Researcher: The binder covers a surface of helices, strands and loops on mycothiol acetyltransferase from Grimontia.

The target sequence is: MNVLVRNASLQDVSNIAQIHVDAWIQTYEGLIPEDYIKAQTLEKREALWRKIISKNLAHVLVAEQNHSLIGFASFGQDVDSPTPNSYELTSIYLLPQATGRGVGKALYSECEKRLQHLQAESVSLWVLDTNHRAINFYNKLGFEATGKSNKERSGNITLNDLEMVKRLDIS

The starting 65-residue minibinder is: FDLREIISKIGEDPEEAFDELMKRYDKVKEKYDEVEDEDSEEGIELRYELLEIARAALFVARQGP

Modelled complex:
């Protein structure tokens, strides 16, 4: 089965929100308190993604298979970076059953094509330090750890995110 | 000044933080749409503020509560 990657539209908001909630639960279950995970309701995610897409706050792509969304990604310009043309991959999530099938690679590859059209010189991301599967996935895509980390609190737990960066071939 | 830091200090209600960012975005967007010269100092500053707010909104979307 081929995976189609395309721009998200407002028709996709409910499906994006559902993927986000499901993937978030899978990623953080056992790492943060269940009450904090459950606070990520579908209604809250729908409202958020509707505004992001309707206001064009980010580039949002969806992965489709058999007319069903199985993943999405978002990226935007990193305006806080002192380096011009820096972008951030802010989300990349798949349904659990879509992982390990090359869908993530297909989705990222299309993101990278869009970044190259935007003249992006680099793309960065933040990944939970204990999320070894994601770190390995990003390494295989050509991302490298920068050595920077960021601690954030989620309830009584401190999460440690690692920065990874990929330099892009520009025109 | 770091919008992400301010958002996290507002508390553990990311929905409220996101709504405040959207209200600020709309106000700045209205001002930006009225700028006569987008490449003026004012136009450039407003465009960067819109990008900062957009990035902060995406940061809230990425983070949990």
């Amino acid at each position: 089965m081929n995976v189609l990657v395309r721009n998200a539209s407002l028709q996709d908001v409910s499906n994006i929100a559902q993927i986000h909630v499901d993937a978030w639960i899978q990623t953080y279950e056992g790492l943060i308190p269940e009450d904090y995970i459950k606070a990520q309701t579908l209604e809250k995610r729908e409202a958020l993604w509707r505004k992001i897409i309707s206001k064009n706050l980010a580039h949002v792509l969806v992965a489709e298979q058999n007319h069903s969304l199985i993943g999405f990604a978002s990226f935007g310009q990193d305006v806080d970076s002192p380096t011009p043309n820096s972008y951030e991959l802010t989300s990349i999530y798949l349904l659990p059953q879509a992982t390990g099938r090359g869908v993530g690679k297909a989705l990222y590859s299309e993101c990278e094509k869009r970044l190259q059209h935007l003249q992006a010189e680099s793309v960065s991301l933040w990944v939970l330090d204990t999320n070894h599967r994601a770190i390995n996935f990003y390494n295989k895509l050509g991302f490298e750890a920068t050595g920077k980390s960021n601690k954030e609190r989620s309830g009584n737990i401190t999460l440690n995110d690692l920065e990874m960066v990929k330099r892009l071939d520009i025109s | 000044f770091d919008l992400r830091e301010i958002i996290s200090k507002i508390g553990e209600d990311p929905e409220e933080a996101f709504d405040e960012l959207m209200k600020r975005y709309d106000k700045v967007k209205e001002k930006y749409d009225e700028v006569e010269d987008e490449d003026s100092e004012e136009g450039i500053e407003l465009r960067y503020e819109l990008l900062e707010i957009a990035r902060a909104a995406l940061f809230v979307a990425r983070q949990g509560p």

How do they fit together?

Modeller: Every structure and binding effect here is a model's prediction, with no experiment behind it. The binder's second helix lays Phe18, Met22 and Tyr25 over the target's Leu48, Lys51, Ile52, Lys55 and Leu57. Its third helix sets Leu58 against the target's Ile52, Ala58 and Thr90, while Arg55 and Arg62 meet an acidic patch formed by the target's Asp78, Asp80 and Glu88.

Researcher: Is Q63R predicted to be good or bad for binding?

Modeller: Good. The binder's Gln63, in the third helix, only brushes the target. Arginine forms a salt bridge with the target's Glu152 and a backbone hydrogen bond to its Trp24, so extra reach and positive charge probably help. This mutant becomes the parent, the design that substitutions are added to and compared with.

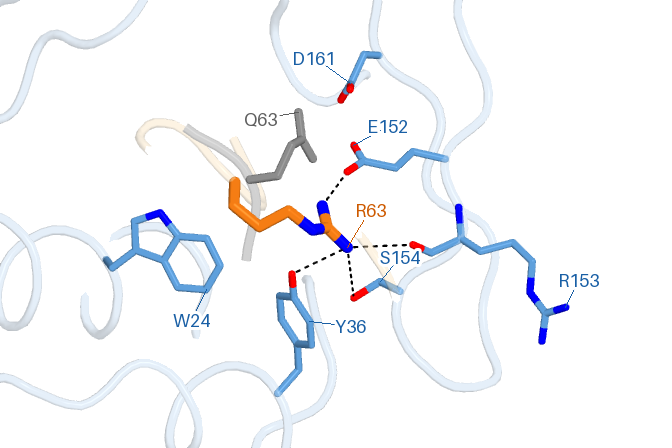
Q63R near the target's Trp24 and Glu152, with the old side chain gray, the new one orange and target residues blue. Here and below, any dashes link polar atoms that lie close in one sampled model; the text counts only contacts that most of the models share.

Researcher: Is predicted binding gained or reduced with R62E?

Modeller: Reduced. In the parent, the binder's Arg62 touches the target's Thr90 and pairs with its Asp161. Glutamate finds hydrogen bonds to the target's His20, Ser91 and Tyr93, but gives up the salt bridge and likely suffers among so many acids. We keep arginine.

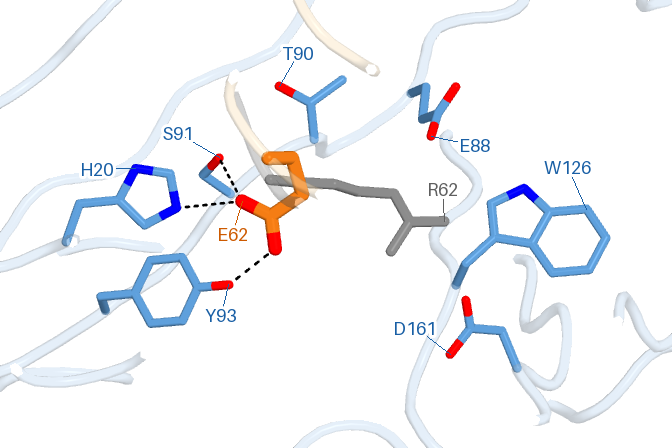
R62E with the target's His20, Ser91, Tyr93 and Asp161.

Researcher: Suppose we introduce G11K. What happens to binding?

Modeller: It is predicted to fall sharply. The binder's Gly11, in the first helix, grazes the target's Arg153, Ser154 and Gly155. With lysine, the binder cannot be placed reliably. Crowding or the loss of glycine's backbone freedom could be responsible. Glycine stays.

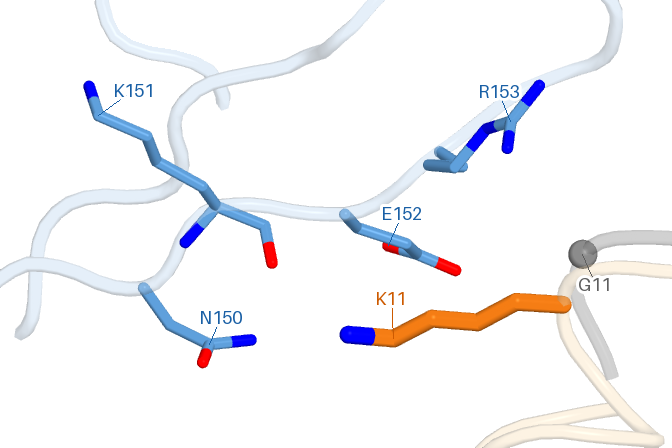
G11K laid onto the parent's pose, by the target's Lys151, Glu152 and Arg153.

Researcher: Good or bad for predicted binding: G64D?

Modeller: Very bad. Gly64, in the binder's terminal loop, has no lasting contact with the target, yet aspartate leaves the binding pose uncertain. The contacts don't explain this, and the substitution is dropped.

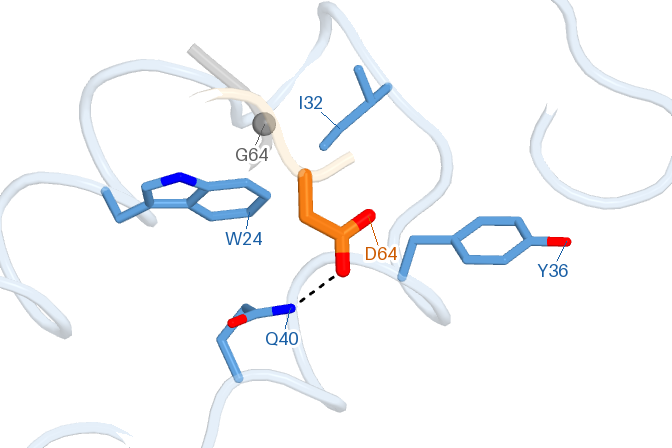
G64D with the target's Trp24, Tyr36 and Gln40.

Researcher: Do we gain or lose binding with L58F?

Modeller: We lose a great deal, by prediction. The binder's Leu58 nestles among the target's Ile52, Ala58 and Thr90, and with phenylalanine no dependable pose emerges. A rigid ring may be too bulky for that space, so leucine remains.

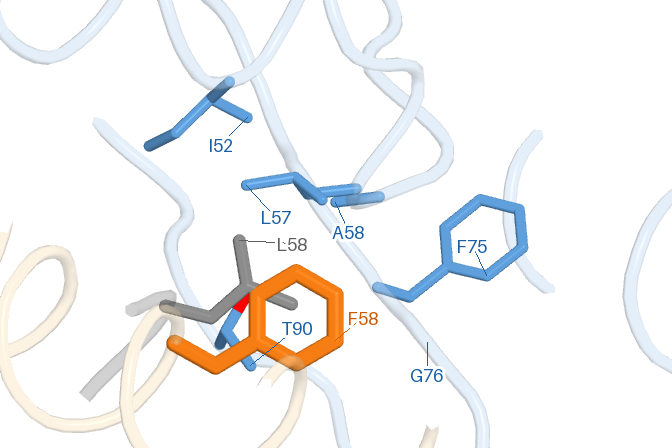
L58F among the target's Ile52, Ala58 and Thr90.

Researcher: What happens to binding if we introduce L58W+V60M?

Modeller: A large decrease is expected. The binder's Leu58 becomes larger still, and its Val60, which only skims the target's Leu48, becomes longer. Again there is no trustworthy pose. That fits crowding at position 58, though methionine's share can't be separated. Neither is kept.

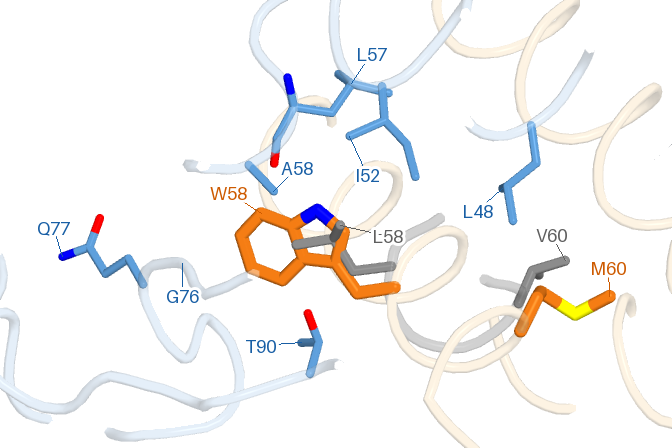
L58W+V60M with the target's Leu48, Ile52, Ala58 and Thr90.

Researcher: Is A61D+R63W good or bad for binding?

Modeller: Bad, in the prediction. The binder's Asp61 trades alanine's contact with the target's Leu48 for a salt bridge to its Arg45. The binder's Trp63 lies among the target's Trp24, Tyr28, Ile32 and Tyr36, but cannot replace arginine's bridge to Glu152. The binder also shifts, pulling Phe18 off the target's Lys51 and Ile52. The new contacts apparently don't repay those losses, and the parent stands.

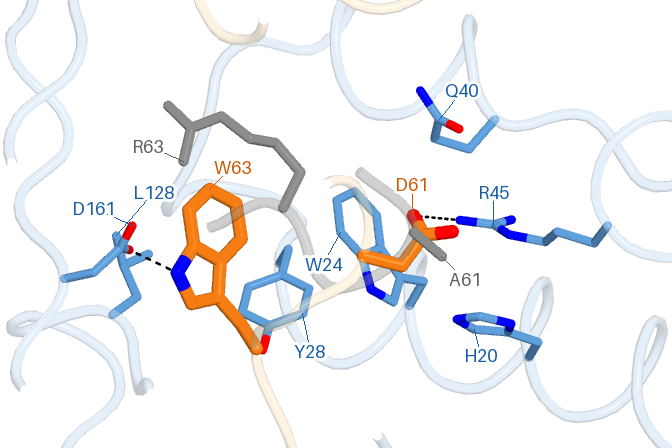
A61D+R63W near the target's Trp24, Tyr28 and Arg45, with the old binder laid onto the new pose.

Researcher: Is binding expected to be gained or reduced with P14L?

Modeller: Reduced. Pro14, in the binder's second helix, makes no consistent target contact, and leucine hardly reaches the target's Gln40, which the binder's Pro65 now touches. Nothing in these contacts accounts for the decline. Proline stays.

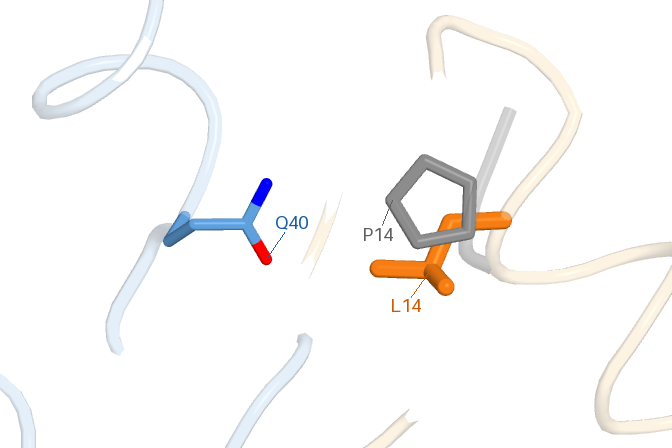
P14L beside the target's Gln40.

Researcher: Say we introduce R55L. What does binding do?

Modeller: Predicted binding stays about where it is. The binder's Arg55 forms salt bridges with the target's Asp78, Asp80 and Glu88. Leucine loses them all but still rests against Asp78 and Glu88, suggesting that packing can stand in for charge here. With no gain, we retain arginine.

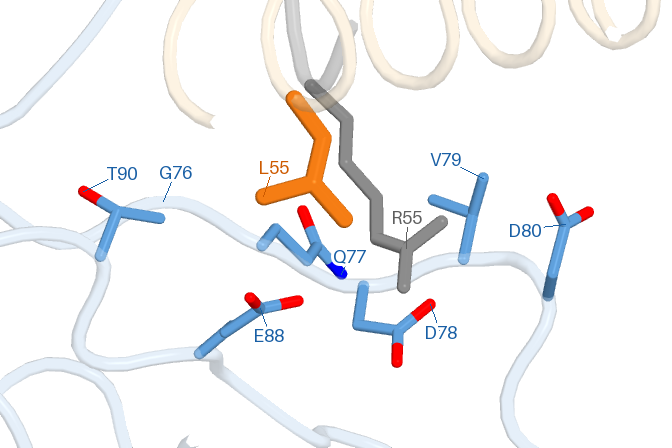
R55L with the target's Asp78, Asp80 and Glu88.

Researcher: Good or bad for binding: F59I+P65I?

Modeller: Good, as modelled. The binder's position 59 loses its contact with the target's Glu152. At the binder's tip, however, where proline had no steady partner, Ile65 lies against the target's Lys44 and Leu48 and makes a backbone hydrogen bond to its Gln40. The binder's Tyr25 also gains a hydrogen bond to the backbone of the target's Lys55. An anchored tail is a plausible cause, but neither substitution is tested alone. Both enter the parent.

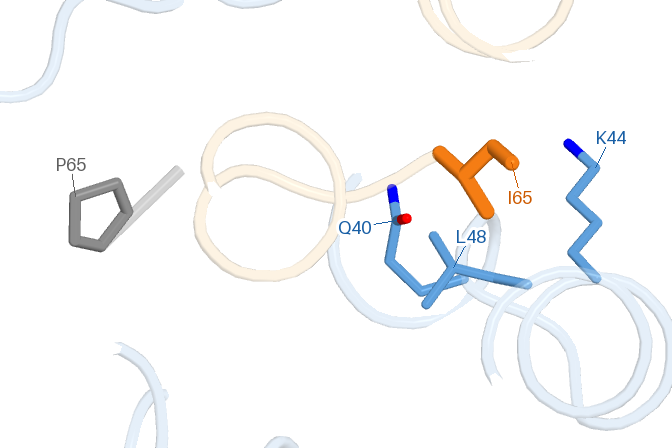
P65I by the target's Gln40, Lys44 and Leu48, with the old binder laid onto the new pose.

Researcher: Is binding gained or reduced with R62K?

Modeller: Neither; the prediction is essentially unchanged. The binder's Arg62 now leans on the target's Trp126 and pairs with its Asp161, whereas lysine pairs with its Glu88. Given the glutamate result, positive charge seems to matter more than which acid it meets. The parent keeps arginine.

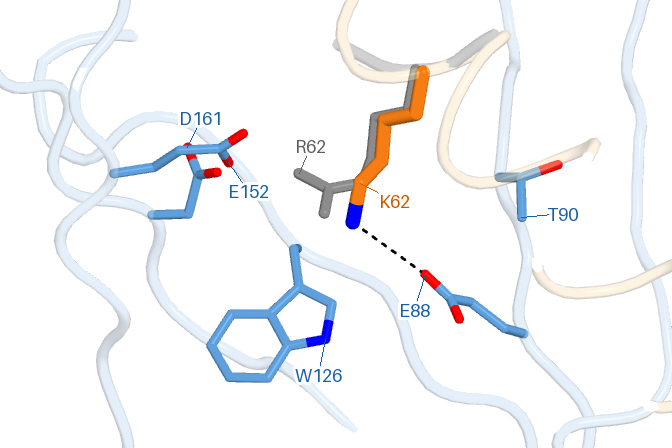
R62K with the target's Glu88, Trp126 and Asp161.

Researcher: If we introduce A61I, what happens to binding?

Modeller: The computed binding drops steeply. The binder's Ala61 sits against the target's Leu48 and Trp49. Isoleucine reaches its Ile52 too, but the binder's Tyr48 leaves the target's Val79, and the binder's Arg63 replaces Arg62 as partner to the target's Asp161. A branched side chain may wedge the helix out of its best fit. Alanine stays.

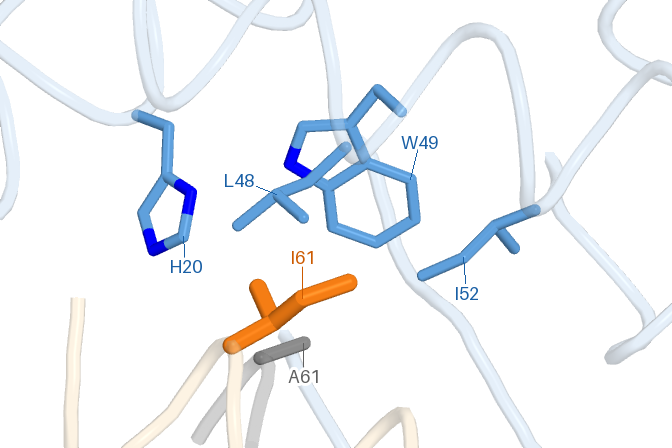
A61I against the target's Leu48, Trp49 and Ile52.

Researcher: Would R55G be good or bad for binding?

Modeller: Very bad, by prediction. Glycine abandons the target's Asp78, Asp80 and Glu88 and scarcely meets its Val79, while the binder's Phe18 loses the target's Ile52. Since leucine is tolerated, the likely problem is lost packing or glycine's tendency to loosen a helix, more than lost charge. It is not carried forward.

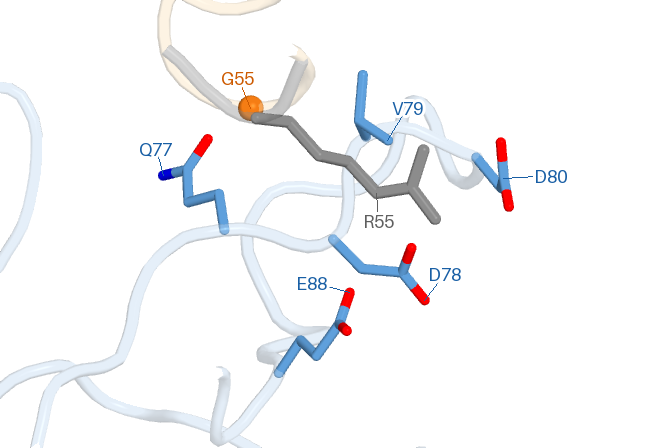
R55G with the target's Asp78, Val79, Asp80 and Glu88.

Researcher: Does Y25F bring a gain or a reduction in binding?

Modeller: A predicted gain. The binder's Tyr25, in the second helix, covers the target's Lys55 and Leu57 and hydrogen bonds to the Lys55 backbone. Phenylalanine loses that bond but keeps both ring contacts. Perhaps the hydroxyl costs more to strip of water than its bond returns. This is the new parent.

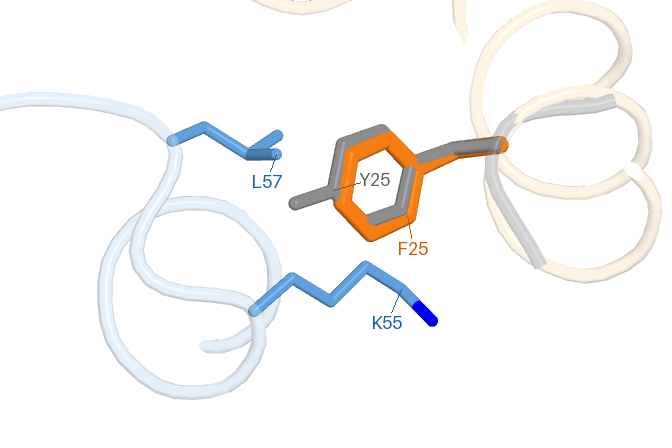
Y25F against the target's Lys55 and Leu57.

Researcher: Suppose we add E15W+R63M. How does binding respond?

Modeller: It is expected to decrease. The binder's Trp15 spreads over the target's Gln40, Lys44, Arg45 and Leu48, sacrificing glutamate's salt bridge to Lys44. The binder's Ile65 loses its hold on that same patch, possibly displaced. Methionine at binder position 63 gives up the target's Glu152 and hydrogen bonds to its Tyr36 and Arg153. Either substitution could be at fault, and neither is kept.

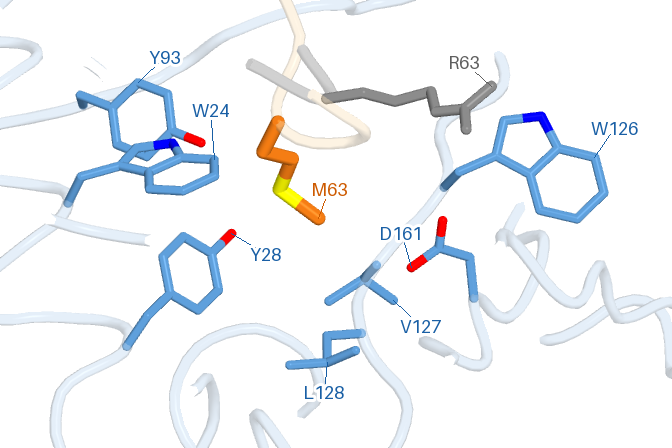
R63M with the target's Trp24, Tyr28, Trp126 and Asp161.

Researcher: Is E52D+A57G good or bad for predicted binding?

Modeller: Very bad. The binder's Glu52 rests on the target's Val79, despite the like charge of its Asp80 nearby, and the shorter aspartate nearly loses that contact. Binder position 57 touches the target only lightly as alanine or glycine, but glycine may weaken the third helix. The pose shifts, taking the binder's Phe18 off the target's Lys51 and Ile52, and its Met22 off the target's Lys55. The blame can't be divided, and both are dropped.

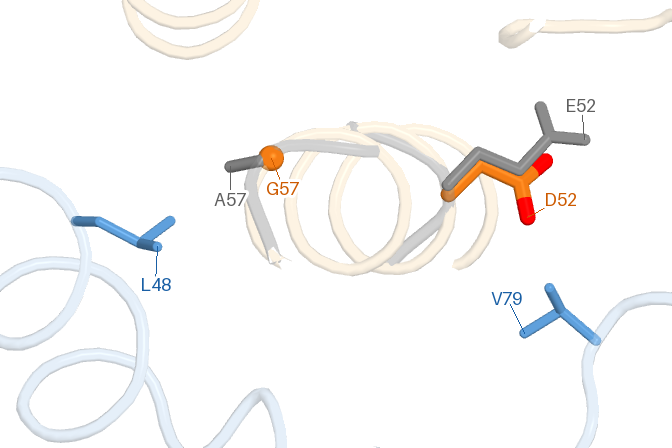
E52D+A57G near the target's Leu48 and Val79, with the old binder laid onto the new pose.

Researcher: Which design comes out best?

Modeller: The one carrying Y25F+F59I+Q63R+P65I. It is predicted to bind far better than the start, with a confidently modelled interface.

Its sequence is: FDLREIISKIGEDPEEAFDELMKRFDKVKEKYDEVEDEDSEEGIELRYELLEIARAALIVARRGI

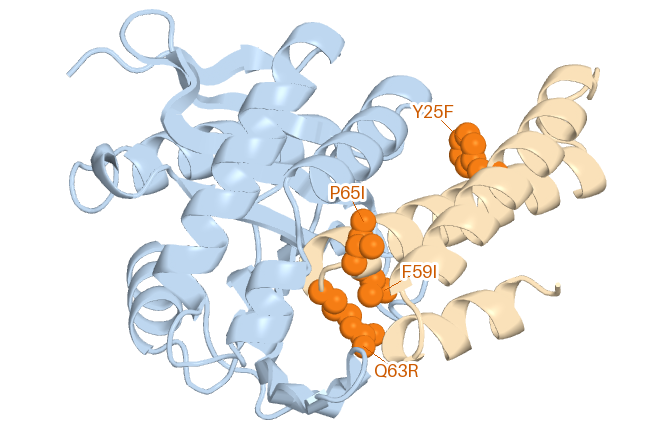
The whole final complex, with the target pale blue, the binder pale orange and side chains that differ from the start as orange spheres.

Researcher: So what does this target want from a binder?

Modeller: The predictions favor a closely fitted hydrophobic center. The binder's Phe18, Met22 and Phe25 cover the target's surface from Leu48 to Leu57, with leucine at binder position 58 and a small alanine at 61. Around these, the binder's Glu15 and Asp26 pair with the target's Lys44 and Lys55, its Leu51 and Glu52 meet the target's Val79, and its Ile65 holds the tail against the target's Lys44 and Leu48.

Facing the target's acids, they favor arginine at binder position 63 and arginine or lysine at 62. Position 55 needs a substantial side chain, with leucine doing about as well as arginine. They also favor keeping the binder's Gly11, whose backbone hydrogen bonds to the target's Gly155 in the final design, along with the binder's Pro14 and Gly64. They argue against aromatic rings at binder position 58, bulk at 61, negative charge at 62 and new glycines in the third helix.